# Tuning a minibinder against a YfiR family protein

The starting design is an 85-residue minibinder that rests its first and third helices against a YfiR family protein from an unclassified Sulfurovum.

Target sequence: MKKIIVAFLSLNLLLLASNQERDLQAVFIGRLAQFVQWNHPKEHLFRITIIGNNPFGDLLNRLYKKKKIDGKSVEIQYITRLEEIGQTDILFVALENQQEIQKVILYAIKNSILTIGTQRGFAQRGGIVQLSFVMQKPHLVINHKTAQYSNIKIQAPLLAIAQEIIKGDE

Starting binder: MSARLRRRFRRVLRRARRILRRLVDGDDDDDDDDDPADLAAMAGLFSAARRLFRELRDSDDDDDDDDIRVVQFIIRFLRLFLMPQ

Backbone model:
């Protein structure tokens, strides 16, 4: 009897953790931006685009309705195809098809867009920020080489929290 | 991990989840005004997590490696919020 109760409680903790993963990702996007510098003309809006299956529902719109990023009001766009993309500072890649992900990564590098993804190997394939969860534990990988190629400077405090940093010459 | 350390670890996680919920659900009418209670809670958790990290690191139990990484992430993540901009 006690074994069944313990197993049930453990399963319920796992279910609650999925909402916390989404919440952490949403908060992290806004905070990490303060430690990133884009080398392009200043705009009056900070633009976040979600491509693919939006995991946040309306959370990003609610969270950043009044909050500013880098002193700018936040605009959030949701698209399903790359050709829909407008001006973007952060691109959250919620695609599953690897060929589409690679097209998006190449576009983002050419346009100095910070990419964030949650799939294993996203950073290895040229994504800049990978925030995934392994057994409900955060796993942060930063591809510093891709950031440099994208003319994006990542400041030391953000690099310091990564569990893994991908550098050049390897 | 000792039972005492496991209780403290669970407490650190509960505090971290509560802060995360406040950051997500907290909707102040003034965006320029950091909530002093939230900053104090983050600073208190930062100190508690650092103390726990040191005790886990000093523990001679290999089973704690994943738990140590979670506590270290909490410490580093809170540092981003507590740093001046």
């Amino acid at each position: 009897m006690k074994k069944i109760i313990v197993a049930f409680l453990s399963l319920n903790l796992l279910l609650l953790a999925s909402n916390q993963e989404r919440d952490l990702q949403a908060v992290f996007i806004g905070r990490l931006a303060q430690f990133v510098q884009w080398n392009h003309p200043k705009e009056h809006l900070f633009r976040i685009t979600i491509i693919g299956n939006n995991p946040f529902g309306d959370l990003l719109n609610r969270l950043y309705k009044k909050k500013k990023i880098d002193g700018k009001s936040v605009e959030i766009q949701y698209i399903t195809r790359l050709e829909e993309i407008g001006q973007t500072d952060i691109l959250f890649v919620a695609l599953e098809n690897q060929q589409e992900i690679q097209k998006v990564i190449l576009y983002a590098i050419k346009n100095s867009i910070l990419t964030i993804g949650t799939q294993r190997g996203f950073a290895q394939r040229g994504g800049i920020v990978q925030l995934s969860f392994v057994m409900q534990k955060p796993h942060l990988v930063i591809n510093h080489k891709t950031a440099q190629y994208s003319n994006i400077k990542i400041q030391a405090p953000l690099l310091a929290i990564a569990q893994e940093i991908i550098k050049g010459d390897e | 991990m000792s039972a005492r350390l496991r209780r403290r670890f669970r407490r650190v996680l509960r505090r971290a989840r509560r802060i995360l919920r406040r950051l997500v659900d907290g909707d102040d009418d003034d965006d320029d005004d950091d909530d002093p209670a939230d900053l104090a809670a983050m600073a208190g958790l930062f100190s508690a997590a650092r103390r726990l990290f040191r005790e886990l690191r000093d523990s001679d139990d290999d089973d704690d490696d994943d738990d140590i990484r979670v506590v270290q992430f909490i410490i580093r993540f809170l540092r981003l919020f507590l740093m001046p901009q």

The binder's first helix lies along the target helix bearing Q20, D23, L24 and V27. Its third helix runs from the target's K137 and P138 toward F28, R31, F35 and I161, and its tail reaches target Q34.

Every structure here, and every gain, loss or tie, is a computational estimate rather than a measurement. Each variant is built on and compared with the baseline, the best design up to that point.

## 1. Binder position 80

Would L to V at position 80 make predicted binding worse or better? Worse. In the third helix, L80 touches the target's F35, P157 and I161, and its backbone hydrogen bonds to R31. The variant cannot be placed reliably, perhaps because the shorter valine fails to span this greasy patch.

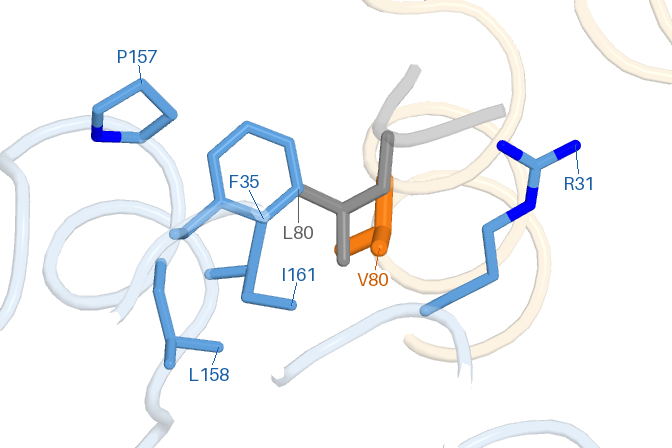
L to V at position 80 near target R31, F35, P157 and I161, with the old side chain gray, the new one orange and target residues blue. These views use one predicted model apiece and draw its polar contacts as dashes; the text follows the consensus of the predictions, so the two can differ.

## 2. Binder position 24

Would V to D at position 24 be preferred over the baseline? No, the baseline is predicted to bind far better. V24, in the first helix, rests against target D23, and the variant has no dependable placement. Putting one negative charge beside another probably causes repulsion.

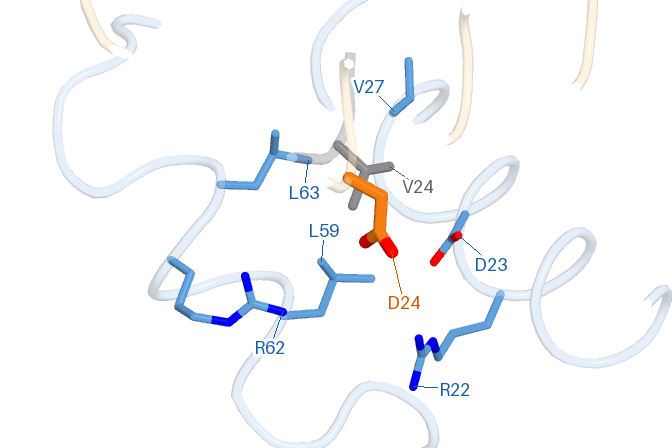
V to D at position 24, overlaid on the earlier pose near target D23, V27 and R62.

## 3. Binder position 20

True or false: L to M at position 20 changes predicted binding very little? False; it deteriorates. From the first helix, L20 nestles among the target's Q20, D23, L24 and V27. Methionine leaves the binding arrangement uncertain. It is also hydrophobic, so leucine's branched shape may be what matters.

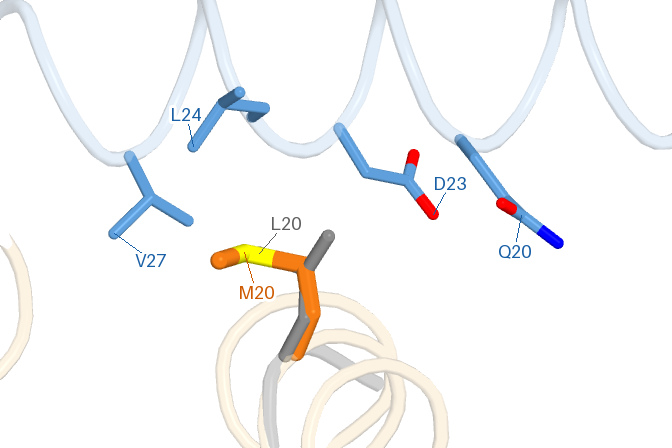
L to M at position 20 beside target Q20, D23, L24 and V27.

## 4. Binder positions 31 and 70

What is the impact of D to I at position 31 plus V to L at position 70? Computed binding strength is essentially unaffected. In a loop, D31 grazes target K66, whereas isoleucine leans on target K68. In the third helix, leucine keeps valine's contact with target K137 and adds P138. The salt bridge to K137 passes from binder D66 to D67. These shifts bring no net gain, and neither mutation is kept.

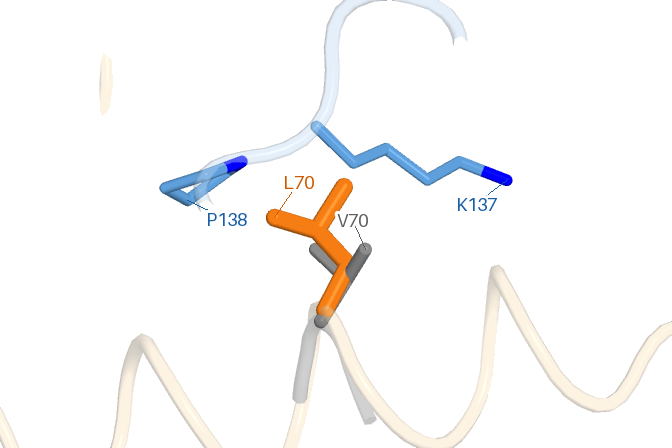
V to L at position 70 beside target K137 and P138.

## 5. Binder position 77

Is F to Q at position 77 an improvement? No, it's a large predicted step backward. F77, in the third helix, sits against the target's L24 and F28, and the variant finds no convincing fit. A polar amide likely gives up water here without finding hydrogen bond partners in return.

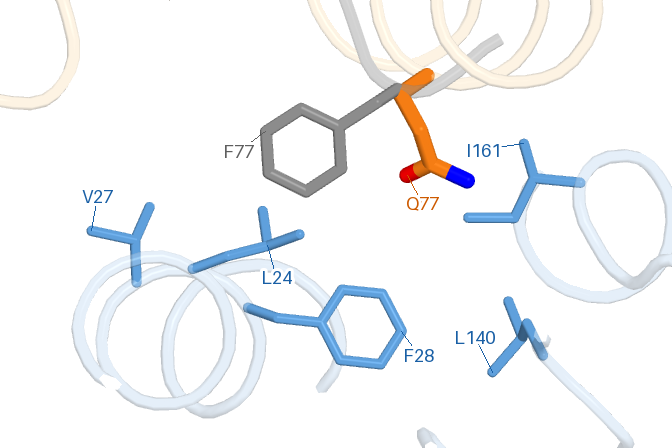
F to Q at position 77, overlaid on the earlier pose near target L24, V27 and F28.

## 6. Binder position 67

Would D to A at position 67 make modelled binding worse or better? Better. D67, in the third helix, only brushes target K137, and alanine makes no lasting contact. Elsewhere, the binder's L13 now meets the target's L13. The local contacts don't explain the gain, though alanine may steady the helix and ease charge crowding in this acidic stretch. This variant becomes the baseline.

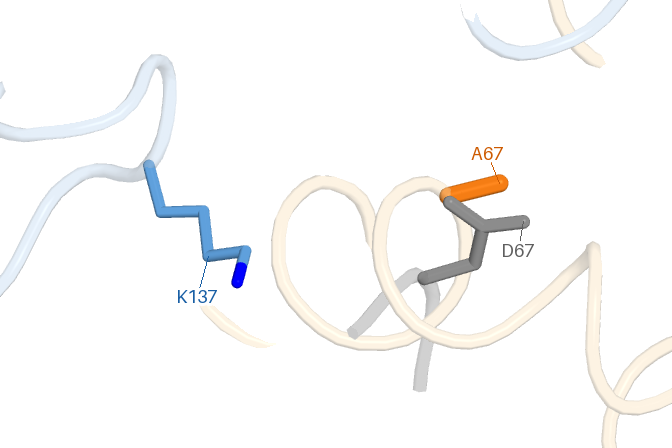
D to A at position 67 near target K137.

## 7. Binder position 81

Would F to E at position 81 be preferred? No, the baseline is expected to bind far better. Late in the third helix, F81 lies against the target's V27 and R31, with a backbone hydrogen bond to R31. With glutamate, no reliable complex emerges. An acid might seem a natural partner for arginine, but the ring's broad nonpolar face apparently counts for more.

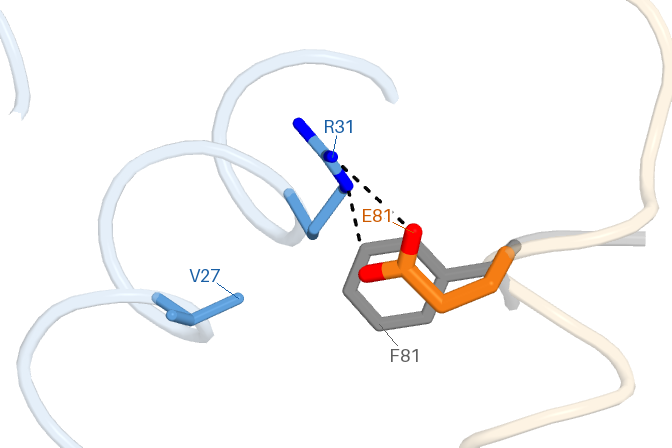
F to E at position 81 beside target V27 and R31.

## 8. Binder positions 9 and 80

True or false: F to M at position 9 plus L to A at position 80 changes predicted binding very little? False; it deteriorates sharply. F9, in the first helix, has no stable target contact, while L80 now touches the target's F28, F35, L158 and I161 and still hydrogen bonds to R31. The variant's placement is uncertain. Given the valine result, shrinking L80 is the likelier cause, but the pair cannot be separated.

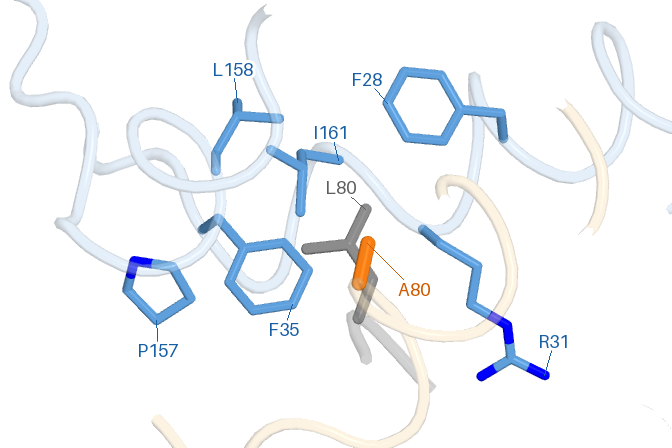
L to A at position 80 amid target F28, R31, F35, L158 and I161.

## 9. Binder position 63

What is the impact of D to N at position 63? Predicted binding strength is about the same. Neither residue holds a contact with the target from this spot in the third helix, so the charge seems dispensable. The baseline stays.

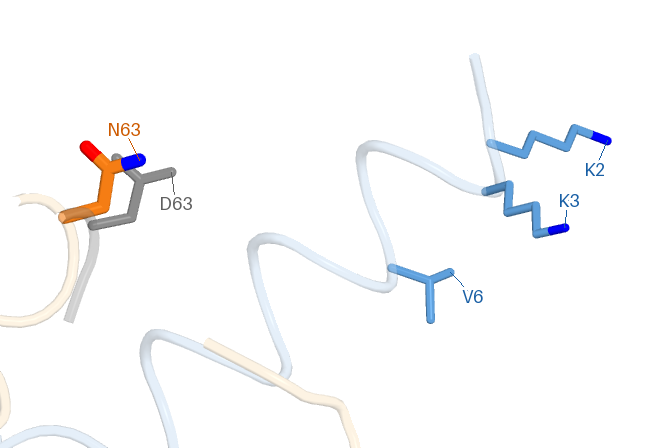
D to N at position 63 with target K2, K3 and V6.

## 10. Binder position 83

Is M to V at position 83 an improvement? No, it's predicted to be on par. In the tail, M83 only skims the target's R31 and F35, while valine settles against P157. This looks like an even trade at the interface's edge, and methionine stays.

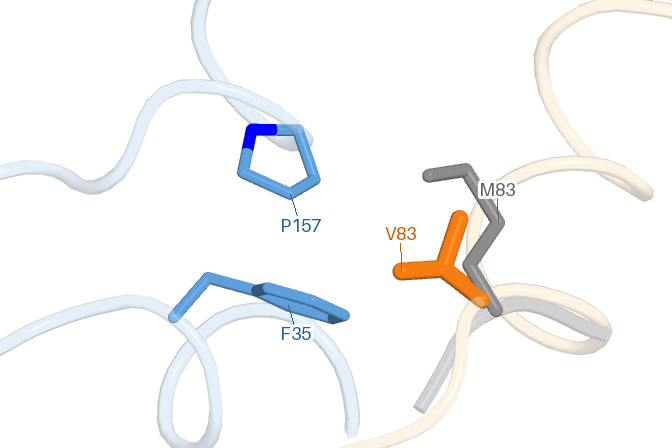
M to V at position 83 near target F35 and P157.

## 11. Binder positions 73 and 76

Would F to V at position 73 plus R to Y at position 76 make predicted binding worse or better? Much worse. Both sit in the third helix, F73 against the target's L24, L131 and P138, and R76 against I161. The variant cannot be positioned with confidence. Valine may leave a cavity, tyrosine may crowd its neighbors, or both.

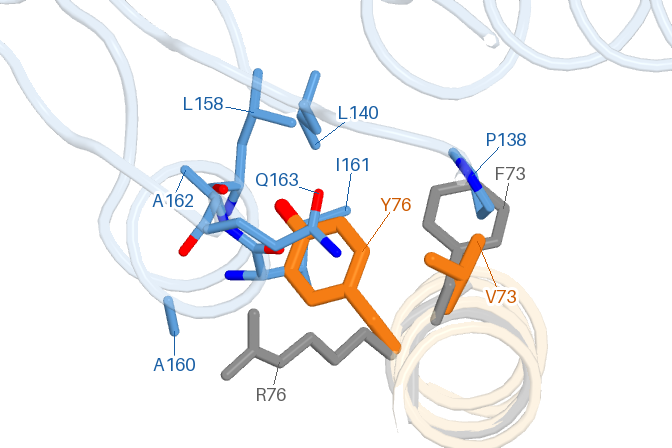
F to V at position 73 and R to Y at position 76, overlaid on the earlier pose near target P138, L140 and I161.

## 12. Binder position 76

Would R to K at position 76 be preferred? No; neither is predicted to bind better. Lysine rests on target I161 just as arginine does, suggesting that a long, flexible stem with a charged tip is enough. The baseline keeps arginine.

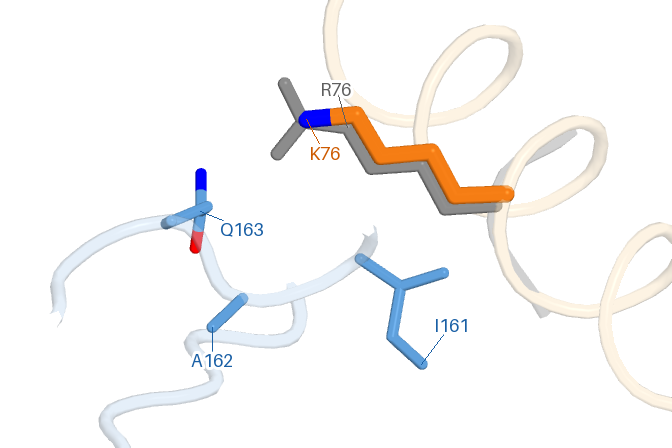
R to K at position 76 beside target I161, A162 and Q163.

## 13. Binder position 76

True or false: R to F at position 76 changes predicted binding very little? False; it deteriorates greatly. Arginine's contact with target I161 gives way to an uncertain complex. Although I161 is hydrophobic, a rigid, uncharged ring seems to suit this spot poorly. Tyrosine could therefore have contributed to the loss in variant 11.

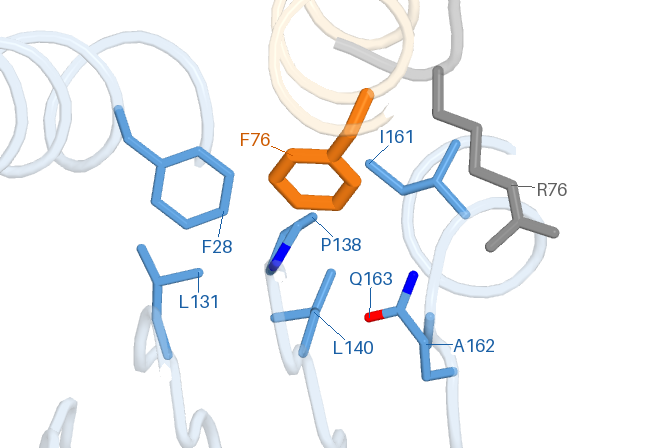
R to F at position 76 near target P138, L140, I161 and Q163.

## 14. Binder positions 69 and 83

What is the impact of R to Y at position 69 plus M to A at position 83? Computed binding strength increases. R69, in the third helix, makes only glancing contact with the target's K137 and Q163. Tyrosine lies against K137 and hydrogen bonds to H139, Q163 and the backbone of P138, although binder D66 stops nestling against K137.

In the tail, A83 turns methionine's faint contacts into a fit against target F35 and a backbone hydrogen bond to R31. A ring with a polar tip plausibly suits the first site, and a small side chain may let the tail draw closer. Neither can claim the credit alone, and both enter the baseline.

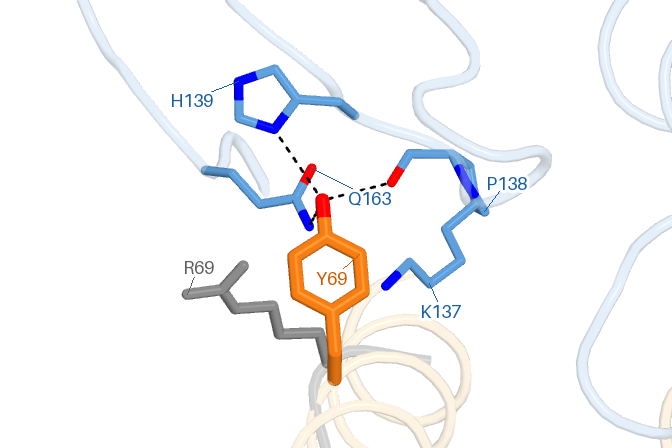
R to Y at position 69 beside target K137, P138, H139 and Q163.

## 15. Binder position 77

Is F to M at position 77 an improvement? Yes, a predicted improvement. In this baseline F77 touches target L24, whereas methionine reaches F28. Binder D32 gains contact with target K68 and binder F73 with target L131, while binder L23 loses target V27. Unlike glutamine, methionine keeps the site nonpolar, and its flexibility may fit better than a ring. It is carried forward.

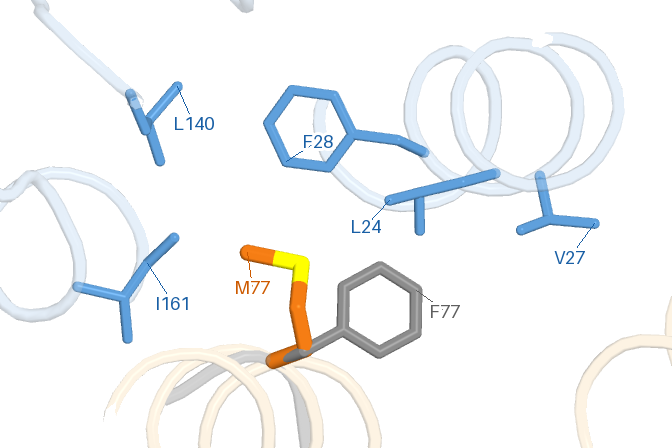
F to M at position 77 near target L24, V27 and F28.

## 16. Binder position 58

Would D to A at position 58 make modelled binding worse or better? Neither. This second-helix position has no persistent target contact with either residue. Binder R79 picks up target I161 without evident benefit, so the baseline stands.

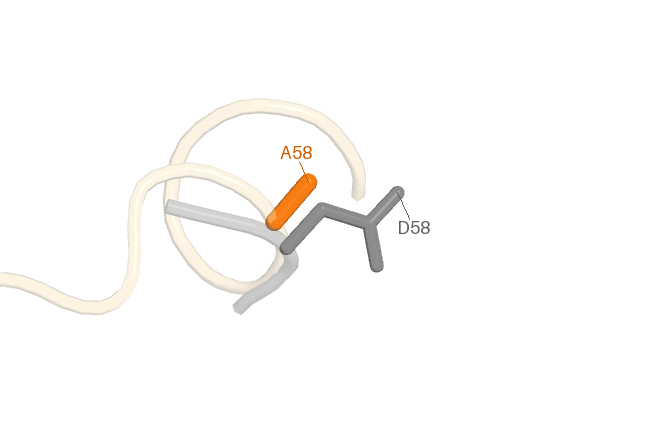
D to A at position 58, with no target residue close enough to draw.

## 17. Binder positions 73 and 84

Would F to L at position 73 plus P to Q at position 84 be preferred? No, the baseline is predicted to bind better. The binder shifts, and position 73 trades the target's L24, L131 and P138 for F133 and H139. In the tail, P84 grazes target F35, and glutamine only brushes F35 and P157.

Binder D66 and Y69 pick up target M135, and Y69 hydrogen bonds to the backbone of V134. However, D66 loses its salt bridge to target K137, and binder R10 and D32 lose target L13 and K68. Removing the ring may unseat the third helix, though the proline mutation could also contribute.

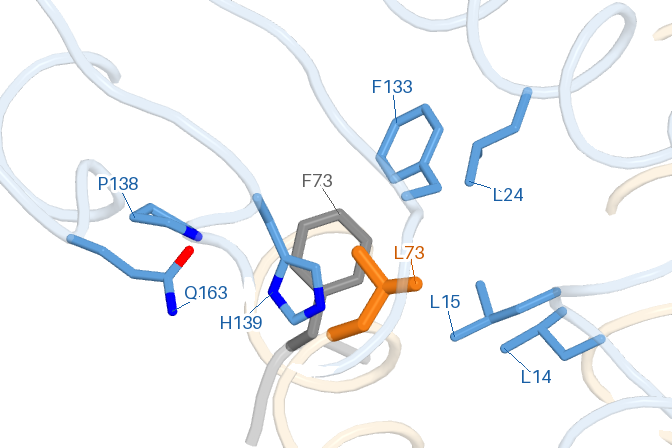
F to L at position 73 among target L24, F133, P138 and H139.

## What this target wants

The best design is variant 15, which carries D to A at position 67, R to Y at 69, F to M at 77 and M to A at 83. It has a confidently modelled interface and is predicted to bind far better than the start.

Final binder: MSARLRRRFRRVLRRARRILRRLVDGDDDDDDDDDPADLAAMAGLFSAARRLFRELRDSDDDDDDDAIYVVQFIIRMLRLFLAPQ

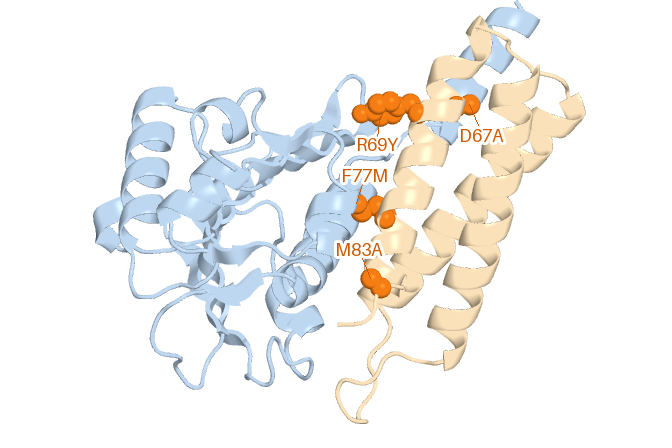
The final complex, with the target pale blue, the binder pale orange and side chains that differ from the start as orange spheres.

The predictions favor a well-fitted hydrophobic face on the binder's third helix: methionine at 77 against target F28, leucine at 80 among F28, F35 and I161, and phenylalanine at 81 against V27 and R31. Phenylalanine at 73 also looks worth keeping, though it is only changed alongside other mutations. In the first helix, they favor leucine at 20 and valine over an acid at 24, facing target D23.

Around that core, they favor arginine or lysine at 76, alanine at 67, and the pairing of a hydrogen-bonding tyrosine at 69 with a small alanine at 83. They count against polar or acidic replacements in the core, a shorter side chain at 80, and an aromatic ring at 76.